# Minibinder substitutions against a Borreliella CRASP family complement regulator-acquiring lipoprotein

Target sequence: MKESFEKILSTIKSVSETSKQLLLDYQNDKNFIKTDVNKLKFHVNTLRNQILEKTMEMEKLAEIITSIKDY

Starting binder: QSLEELLDKAFIVQGRIQLIVDAKLAELIAKRGSGKVKKKAEALLKEIKEVKKQIKEELKKEGDDEAVEKLIKAIAEDEEKIIKAVEKIQ

Here is the predicted structure of the unmutated complex.
């Protein structure tokens, strides 16, 4: 993997971790209306689950391709 | 172009989809939040814009590989679905 790609993937992972913490901070803030927080949390979790499914599909394909390459 | 390089590009393009969700979350929190939470959201938005620019520049350097183009097209269909879903979040 190119060094520039490794840096970009590391940044994407860091952004994802920061985004998760940001949602927790927002949820814990007493100044926000709980109904609006719950709606945002629901939509974000739904989209994260859809993205997780696609990521797992790509990881499975990568495993298949790696196993073919070994032969 | 090797299969390993193709997979690396696929993971970069897939990561772009994750950034769309993270950007919408940060945008809404920056708009609705206050104090430290709002400032954290604004900082995250700036970081996301920068890494999206870096991804665009890196993918542009790779040229017209047919396998890369087909992979990017397939992921772009998933990306469009996520963009439309994100636009519905109020």
């Amino acid at each position: 993997m190119k060094e520039s790609f490794e840096k970009i993937l590391s940044t994407i992972k860091s952004v994802s971790e920061t985004s998760k913490q940001l949602l927790l901070d927002y949820q814990n803030d007493k100044n926000f209306i709980k109904t609006d927080v719950n709606k945002l949390k629901f939509h974000v979790n739904t989209l994260r689950n859809q993205i997780l499914e696609k990521t797992m599909e790509m990881e499975k394909l990568a495993e298949i391709i790696t196993s073919i390459k070994d032969y | 172009q090797s299969l390993e390089e193709l997979l690396d590009k696929a993971f970069i393009v897939q990561g772009r989809i994750q950034l769309i969700v993270d950007a919408k979350l940060a945008e809404l929190i920056a708009k609705r939040g206050s104090g430290k939470v709002k400032k954290k959201a604004e900082a995250l938005l700036k970081e996301i814009k920068e890494v999206k620019k870096q991804i665009k520049e890196e993918l542009k350097k790779e040229g017209d590989d047919e396998a890369v183009e087909k992979l990017i097209k397939a992921i772009a269909e998933d990306e469009e679905k996520i963009i439309k879903a994100v636009e519905k979040i109020q």

Both the structures and the effect of each sequence change come from computation, and nothing here is measured.

## Helices 1 and 3 of the binder

The first mutant combines L7Q, D8L and I12L in helix 1. Binder L7 rests on target A62 and I65, D8 on target M1 and F5, and I12 on target F5, I8 and L9. The result is predicted to bind more loosely than the starting design, which remains the current lead. Binder L12 keeps the same partners, but L8 retains only target F5, and Q7 just grazes target A62. A polar amide may suit that nonpolar spot poorly, though no substitution is tested separately.

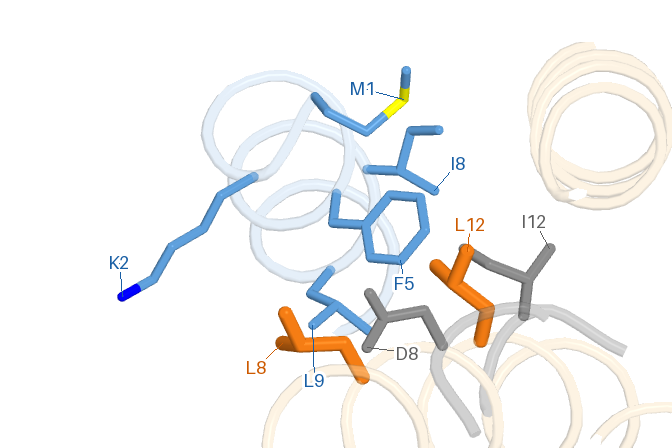
Binder I12L and D8L beside target M1, F5, I8 and L9, with old side chains gray, new ones orange and target residues blue. Each close-up shows one of several predicted models, with close polar atoms joined by dashes; the discussion ignores those that don't recur across predictions.

V86I enlarges a helix 3 residue that only brushes target L47. The predicted consequence for complex formation is a loss. The isoleucine does pack against target L47, but binder L7 loses target I65 and binder F11 loses target A62. The extra methyl group may shift the helices at a cost elsewhere.

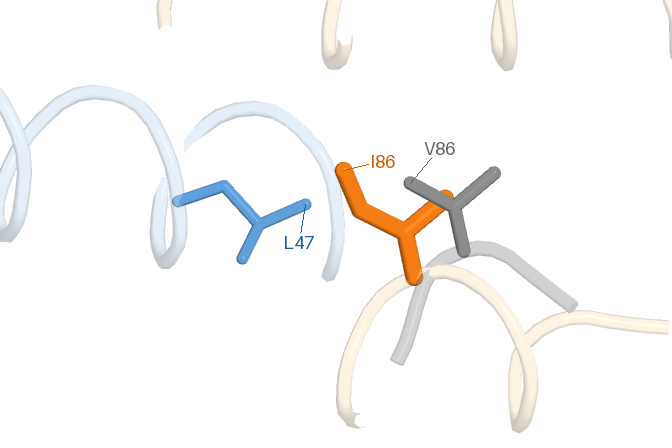
Binder V86I beside target L47.

L7F and A26E alter two helix 1 sites: the leucine on target A62 and I65, and an alanine at the edge of target L22. With both introduced, predicted affinity falls sharply, and no reliable complex emerges. The ring could crowd its site, or the carboxylate could sit badly beside a leucine.

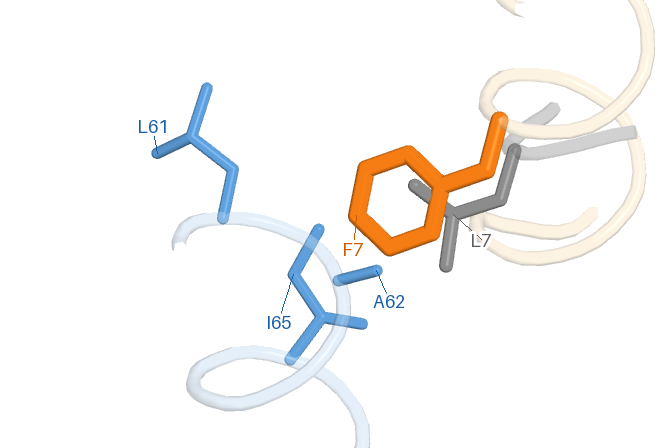
Binder L7F, overlaid on the current lead's pose, near target L61, A62 and I65.

I12Q changes only the binder residue lying against target F5, I8 and L9. This mutant gives a large loss in predicted affinity, and its position on the target becomes uncertain. The likely reason is that these hydrophobic side chains offer a buried amide no hydrogen-bond partner.

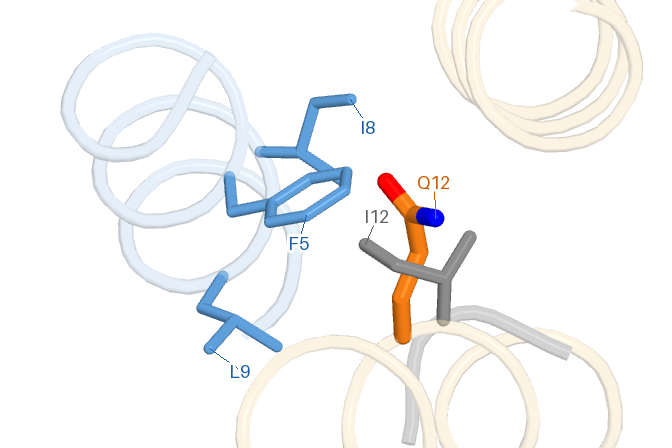
Binder I12Q beside target F5, I8 and L9.

E4D, A10Y and V21T come together in helix 1. Binder E4 forms a salt bridge with target K69, A10 skims target M58, and V21 sits on target L47 and I51. In silico, affinity declines steeply relative to the current lead. With no dependable structure, a shortened acid, a bulky ring and a hydroxyl on a nonpolar patch all remain possible causes.

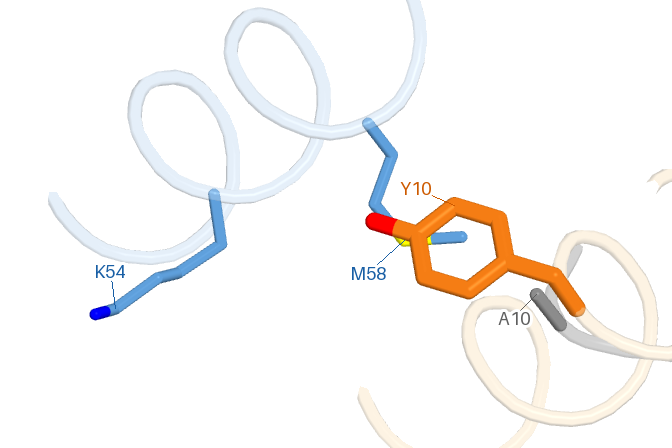
Binder A10Y, overlaid on the current lead's pose, near target K54 and M58.

L19M, A26M and R32F lie further along helix 1. Binder L19 contacts target I12 and V15, A26 lightly meets target L22, and R32 grazes target Y26, F32 and D36. Computationally, the mutant looks like a major downgrade. It cannot be placed with confidence, so contacts offer no explanation, but a more hydrophobic face is evidently not enough.

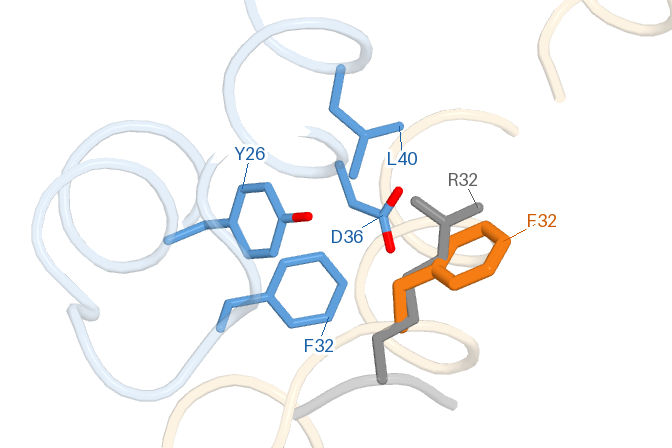
Binder R32F near target Y26, F32, D36 and L40.

The next mutant carries E5T, A10S and A85G. Binder E5 pairs with target K2, while A10 and A85 (helix 3) make slight contact with target M58 and L47, respectively. It is predicted to be a looser binder than the current lead. None of the new residues holds a steady contact. The lost salt bridge may matter, as may trading helix-favoring alanines for serine and glycine.

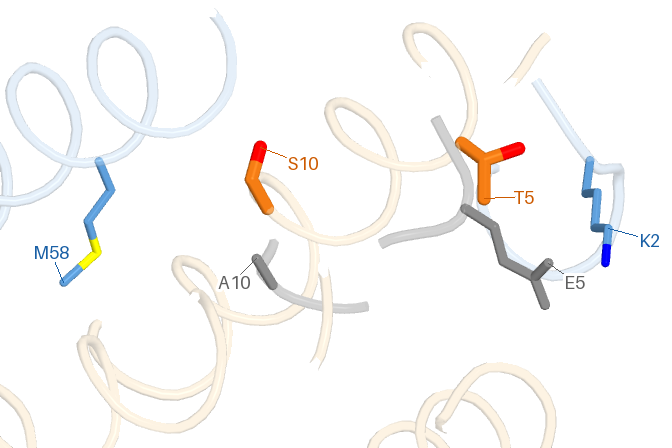
Binder A10S and E5T with target K2 and M58.

## The surface around target M58

F11Y adds a hydroxyl to the helix 1 ring that lies on target L9, M58, E59 and A62. The predicted effect on complex formation is a gain, and this mutant becomes the current lead. Binder Y11 packs against target T55 and E59 and hydrogen-bonds to the latter, while binder L3 moves from target I65 onto A62, E63 and T66. Tyrosine probably suits this partly polar site because it keeps the ring and gives the carboxylate a donor.

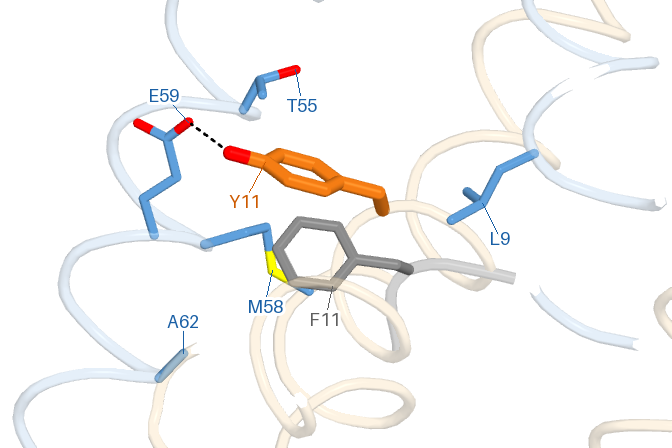
Binder F11Y among target L9, T55, M58, E59 and A62.

A10L, E58Q and L71M change one residue in each helix. Binder A10 skims target M58, E58 hydrogen-bonds to target S4 and lies on F5 and I8, and L71 rests on target M58 and L61. With these introduced, predicted affinity holds steady, and the lead is unchanged. Binder L10 remains peripheral, Q58 keeps the glutamate's contacts, and M71 also reaches target A62 and I65. Losses elsewhere, including binder Q14's hydrogen bond to the backbone of target I51, may offset the added packing.

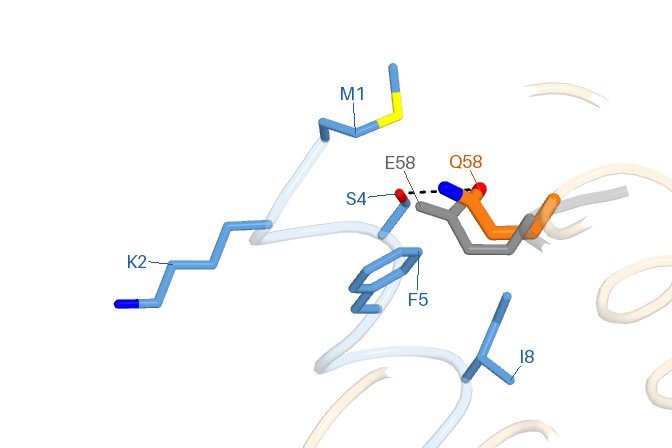
Binder E58Q near target S4, F5 and I8.

## Helix 1 and the loop beyond it

L19I and S34N involve a helix 1 leucine that touches target V15 and a loop serine that brushes target D29, N31 and F32. The pair gives a gain in predicted affinity and joins F11Y in the current lead. Neither new residue touches the target steadily. Instead, binder V21 picks up target V44, L28 meets target L40, and R32 hydrogen-bonds to target Y26. The benefit may be indirect, through a reseating of helix 1, and cannot be assigned to either substitution.

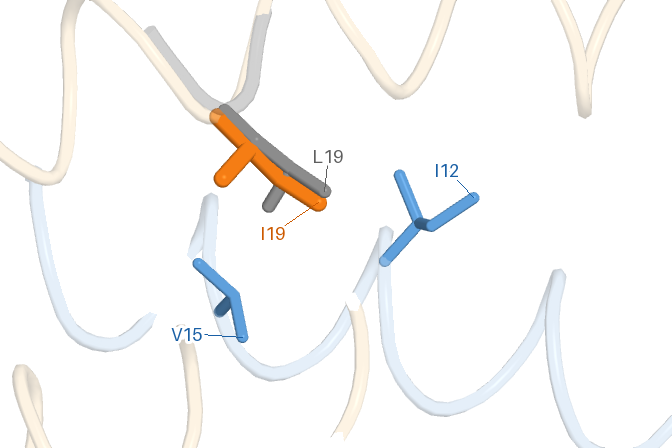
Binder L19I near target I12 and V15.

Q14R, R32V and E62L each replace a polar residue. In helix 1, binder Q14 hydrogen-bonds to target T55, and R32 bonds to target Y26 while lying on target F32. In helix 2, binder E62 forms a salt bridge with target K2. The mutant's computed affinity drops far below the current lead's, and no trustworthy arrangement is found. Valine and leucine cannot make the old polar bonds, and arginine may be repelled by target K54, but their shares are unknown.

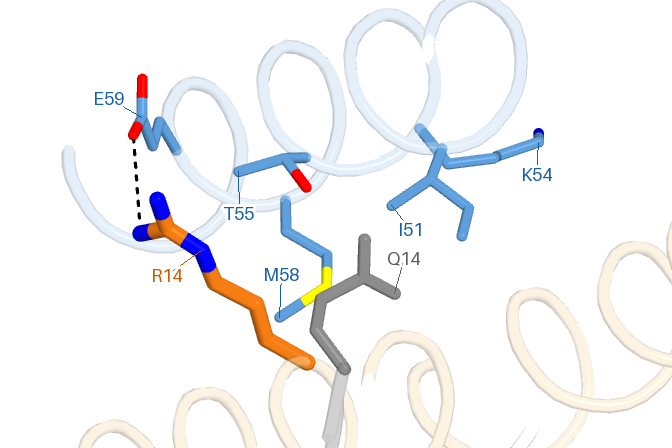
Binder Q14R near target I51, K54, T55, M58 and E59.

## Helix 3 and the flanking contacts

I75A, D78H and E87K all fall in helix 3. Binder I75 rests on target M58, D78 pairs with target K54 but lies near the like-charged target E57, and E87 has no steady partner. In silico this looks like an upgrade, and all three enter the current lead. Binder A75 still touches target M58, H78 spreads over target Q50, I51 and K54, and K87 stays off the interface. Binder I82 also gains target L47. Broader packing and relief of repulsion may outweigh the lost salt bridge, although no substitution is isolated.

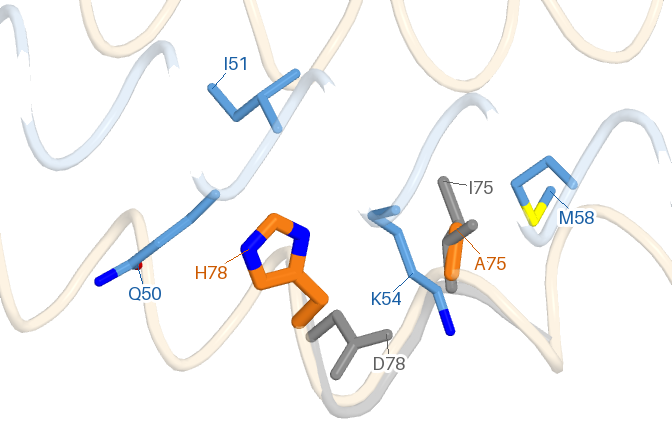
Binder D78H and I75A beside target Q50, I51, K54 and M58.

Q18V, L25N and R32V return to helix 1. Binder Q18 grazes target I12 and I51, L25 nestles among target S19, L23, L40 and V44, and R32 bonds to target Y26. The resulting binder is predicted to be much looser than the current lead, and its placement is unreliable. Asparagine plausibly fits the largely hydrophobic pocket badly, and losing the arginine could add to the cost.

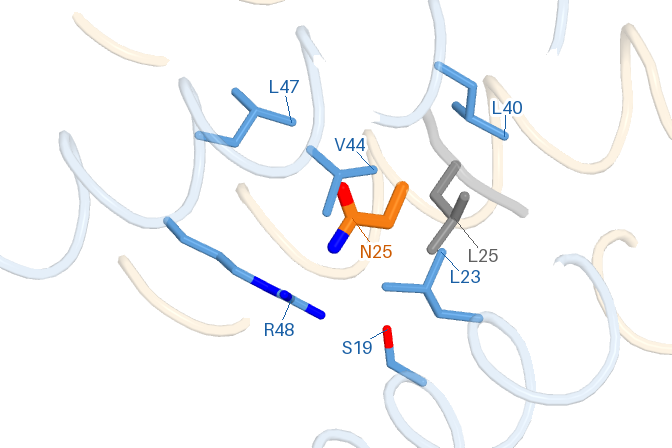
Binder L25N among target S19, L23, L40, V44, L47 and R48.

E50A and E58Q remove two acids from helix 2. Binder E50 has no regular contact, whereas E58 meets target S4, F5 and I8. The prediction for complex formation shows no real difference, so neither is kept. Binder A50 stays clear of the target, and Q58 again preserves the hydrogen bond and packing, suggesting that position 58 needs no charge.

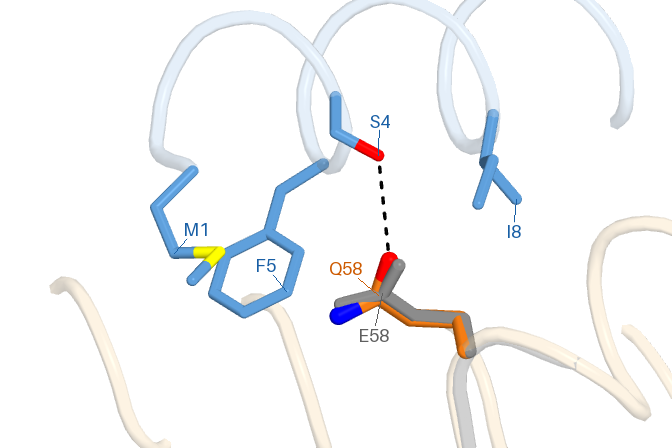
Binder E58Q beside target M1, S4, F5 and I8.

D8G and L71I change the helix 1 aspartate now on target F5 and L9 and the helix 3 leucine on target M58 and L61. With both introduced, predicted affinity stays level, and the lead stands. Binder G8 makes only faint contact, while I71 extends to target A62 and I65, as methionine does. Either both sites are tolerant or the effects cancel.

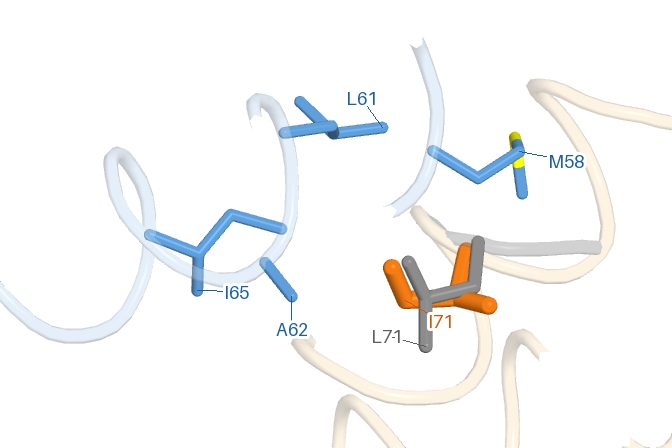
Binder L71I beside target M58, L61, A62 and I65.

L25F and R32H replace the binder leucine among target S19, L23, L40 and V44 and the arginine bonded to target Y26. The mutant gives a large loss in predicted affinity, with no credible complex. Phenylalanine may overfill the pocket, and histidine may lack arginine's reach. Every mutant that replaces binder L25 also replaces R32, so the leucine's own role remains uncertain.

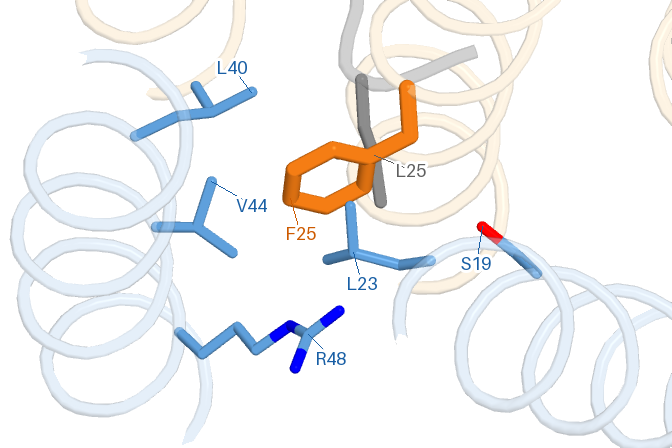
Binder L25F among target S19, L23, L40, V44 and R48.

## What the target asks of a binder

The best design carries F11Y, L19I, S34N, I75A, D78H and E87K. It is predicted to bind far better than the starting design, with a confidently modelled interface.

Final binder: QSLEELLDKAYIVQGRIQIIVDAKLAELIAKRGNGKVKKKAEALLKEIKEVKKQIKEELKKEGDDEAVEKLIKAAAEHEEKIIKAVKKIQ

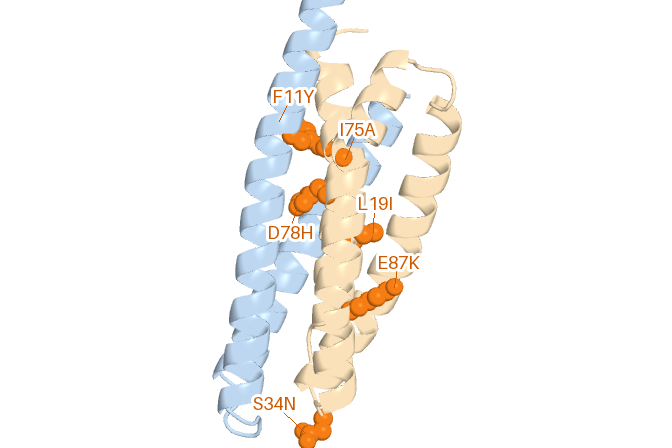
The final complex, with the target pale blue, the binder pale orange and side chains that differ from the start as orange spheres.

The predictions favor aliphatic side chains on the target's hydrophobic patches. The clearest case is binder I12 on target F5, I8 and L9. The final model also places binder L7 on target A62, V21 on target V44 and L47, and L25 among target L23, L40 and V44. Helix 2 adds binder L44 and I48 on target V15, though neither is varied.

At polar sites, the predictions favor side chains that both pack and hydrogen-bond, above all tyrosine at binder position 11 against target E59. Binder Q14 on target T55 and R32 on target Y26 are worth keeping, although they are only ever changed alongside other residues. Small A75 with H78 over target Q50, I51 and K54 is favored as part of a group, as is I19 with N34. Binder position 58 appears to accept glutamate or glutamine, and position 71 leucine, methionine or isoleucine.

The predictions argue against glutamine at binder position 12 and extra bulk at 86. Less certainly, they disfavor polar or aromatic replacements at 7 and 25 and larger residues at 26. Added hydrophobic contact alone does not reliably improve predicted binding to this target.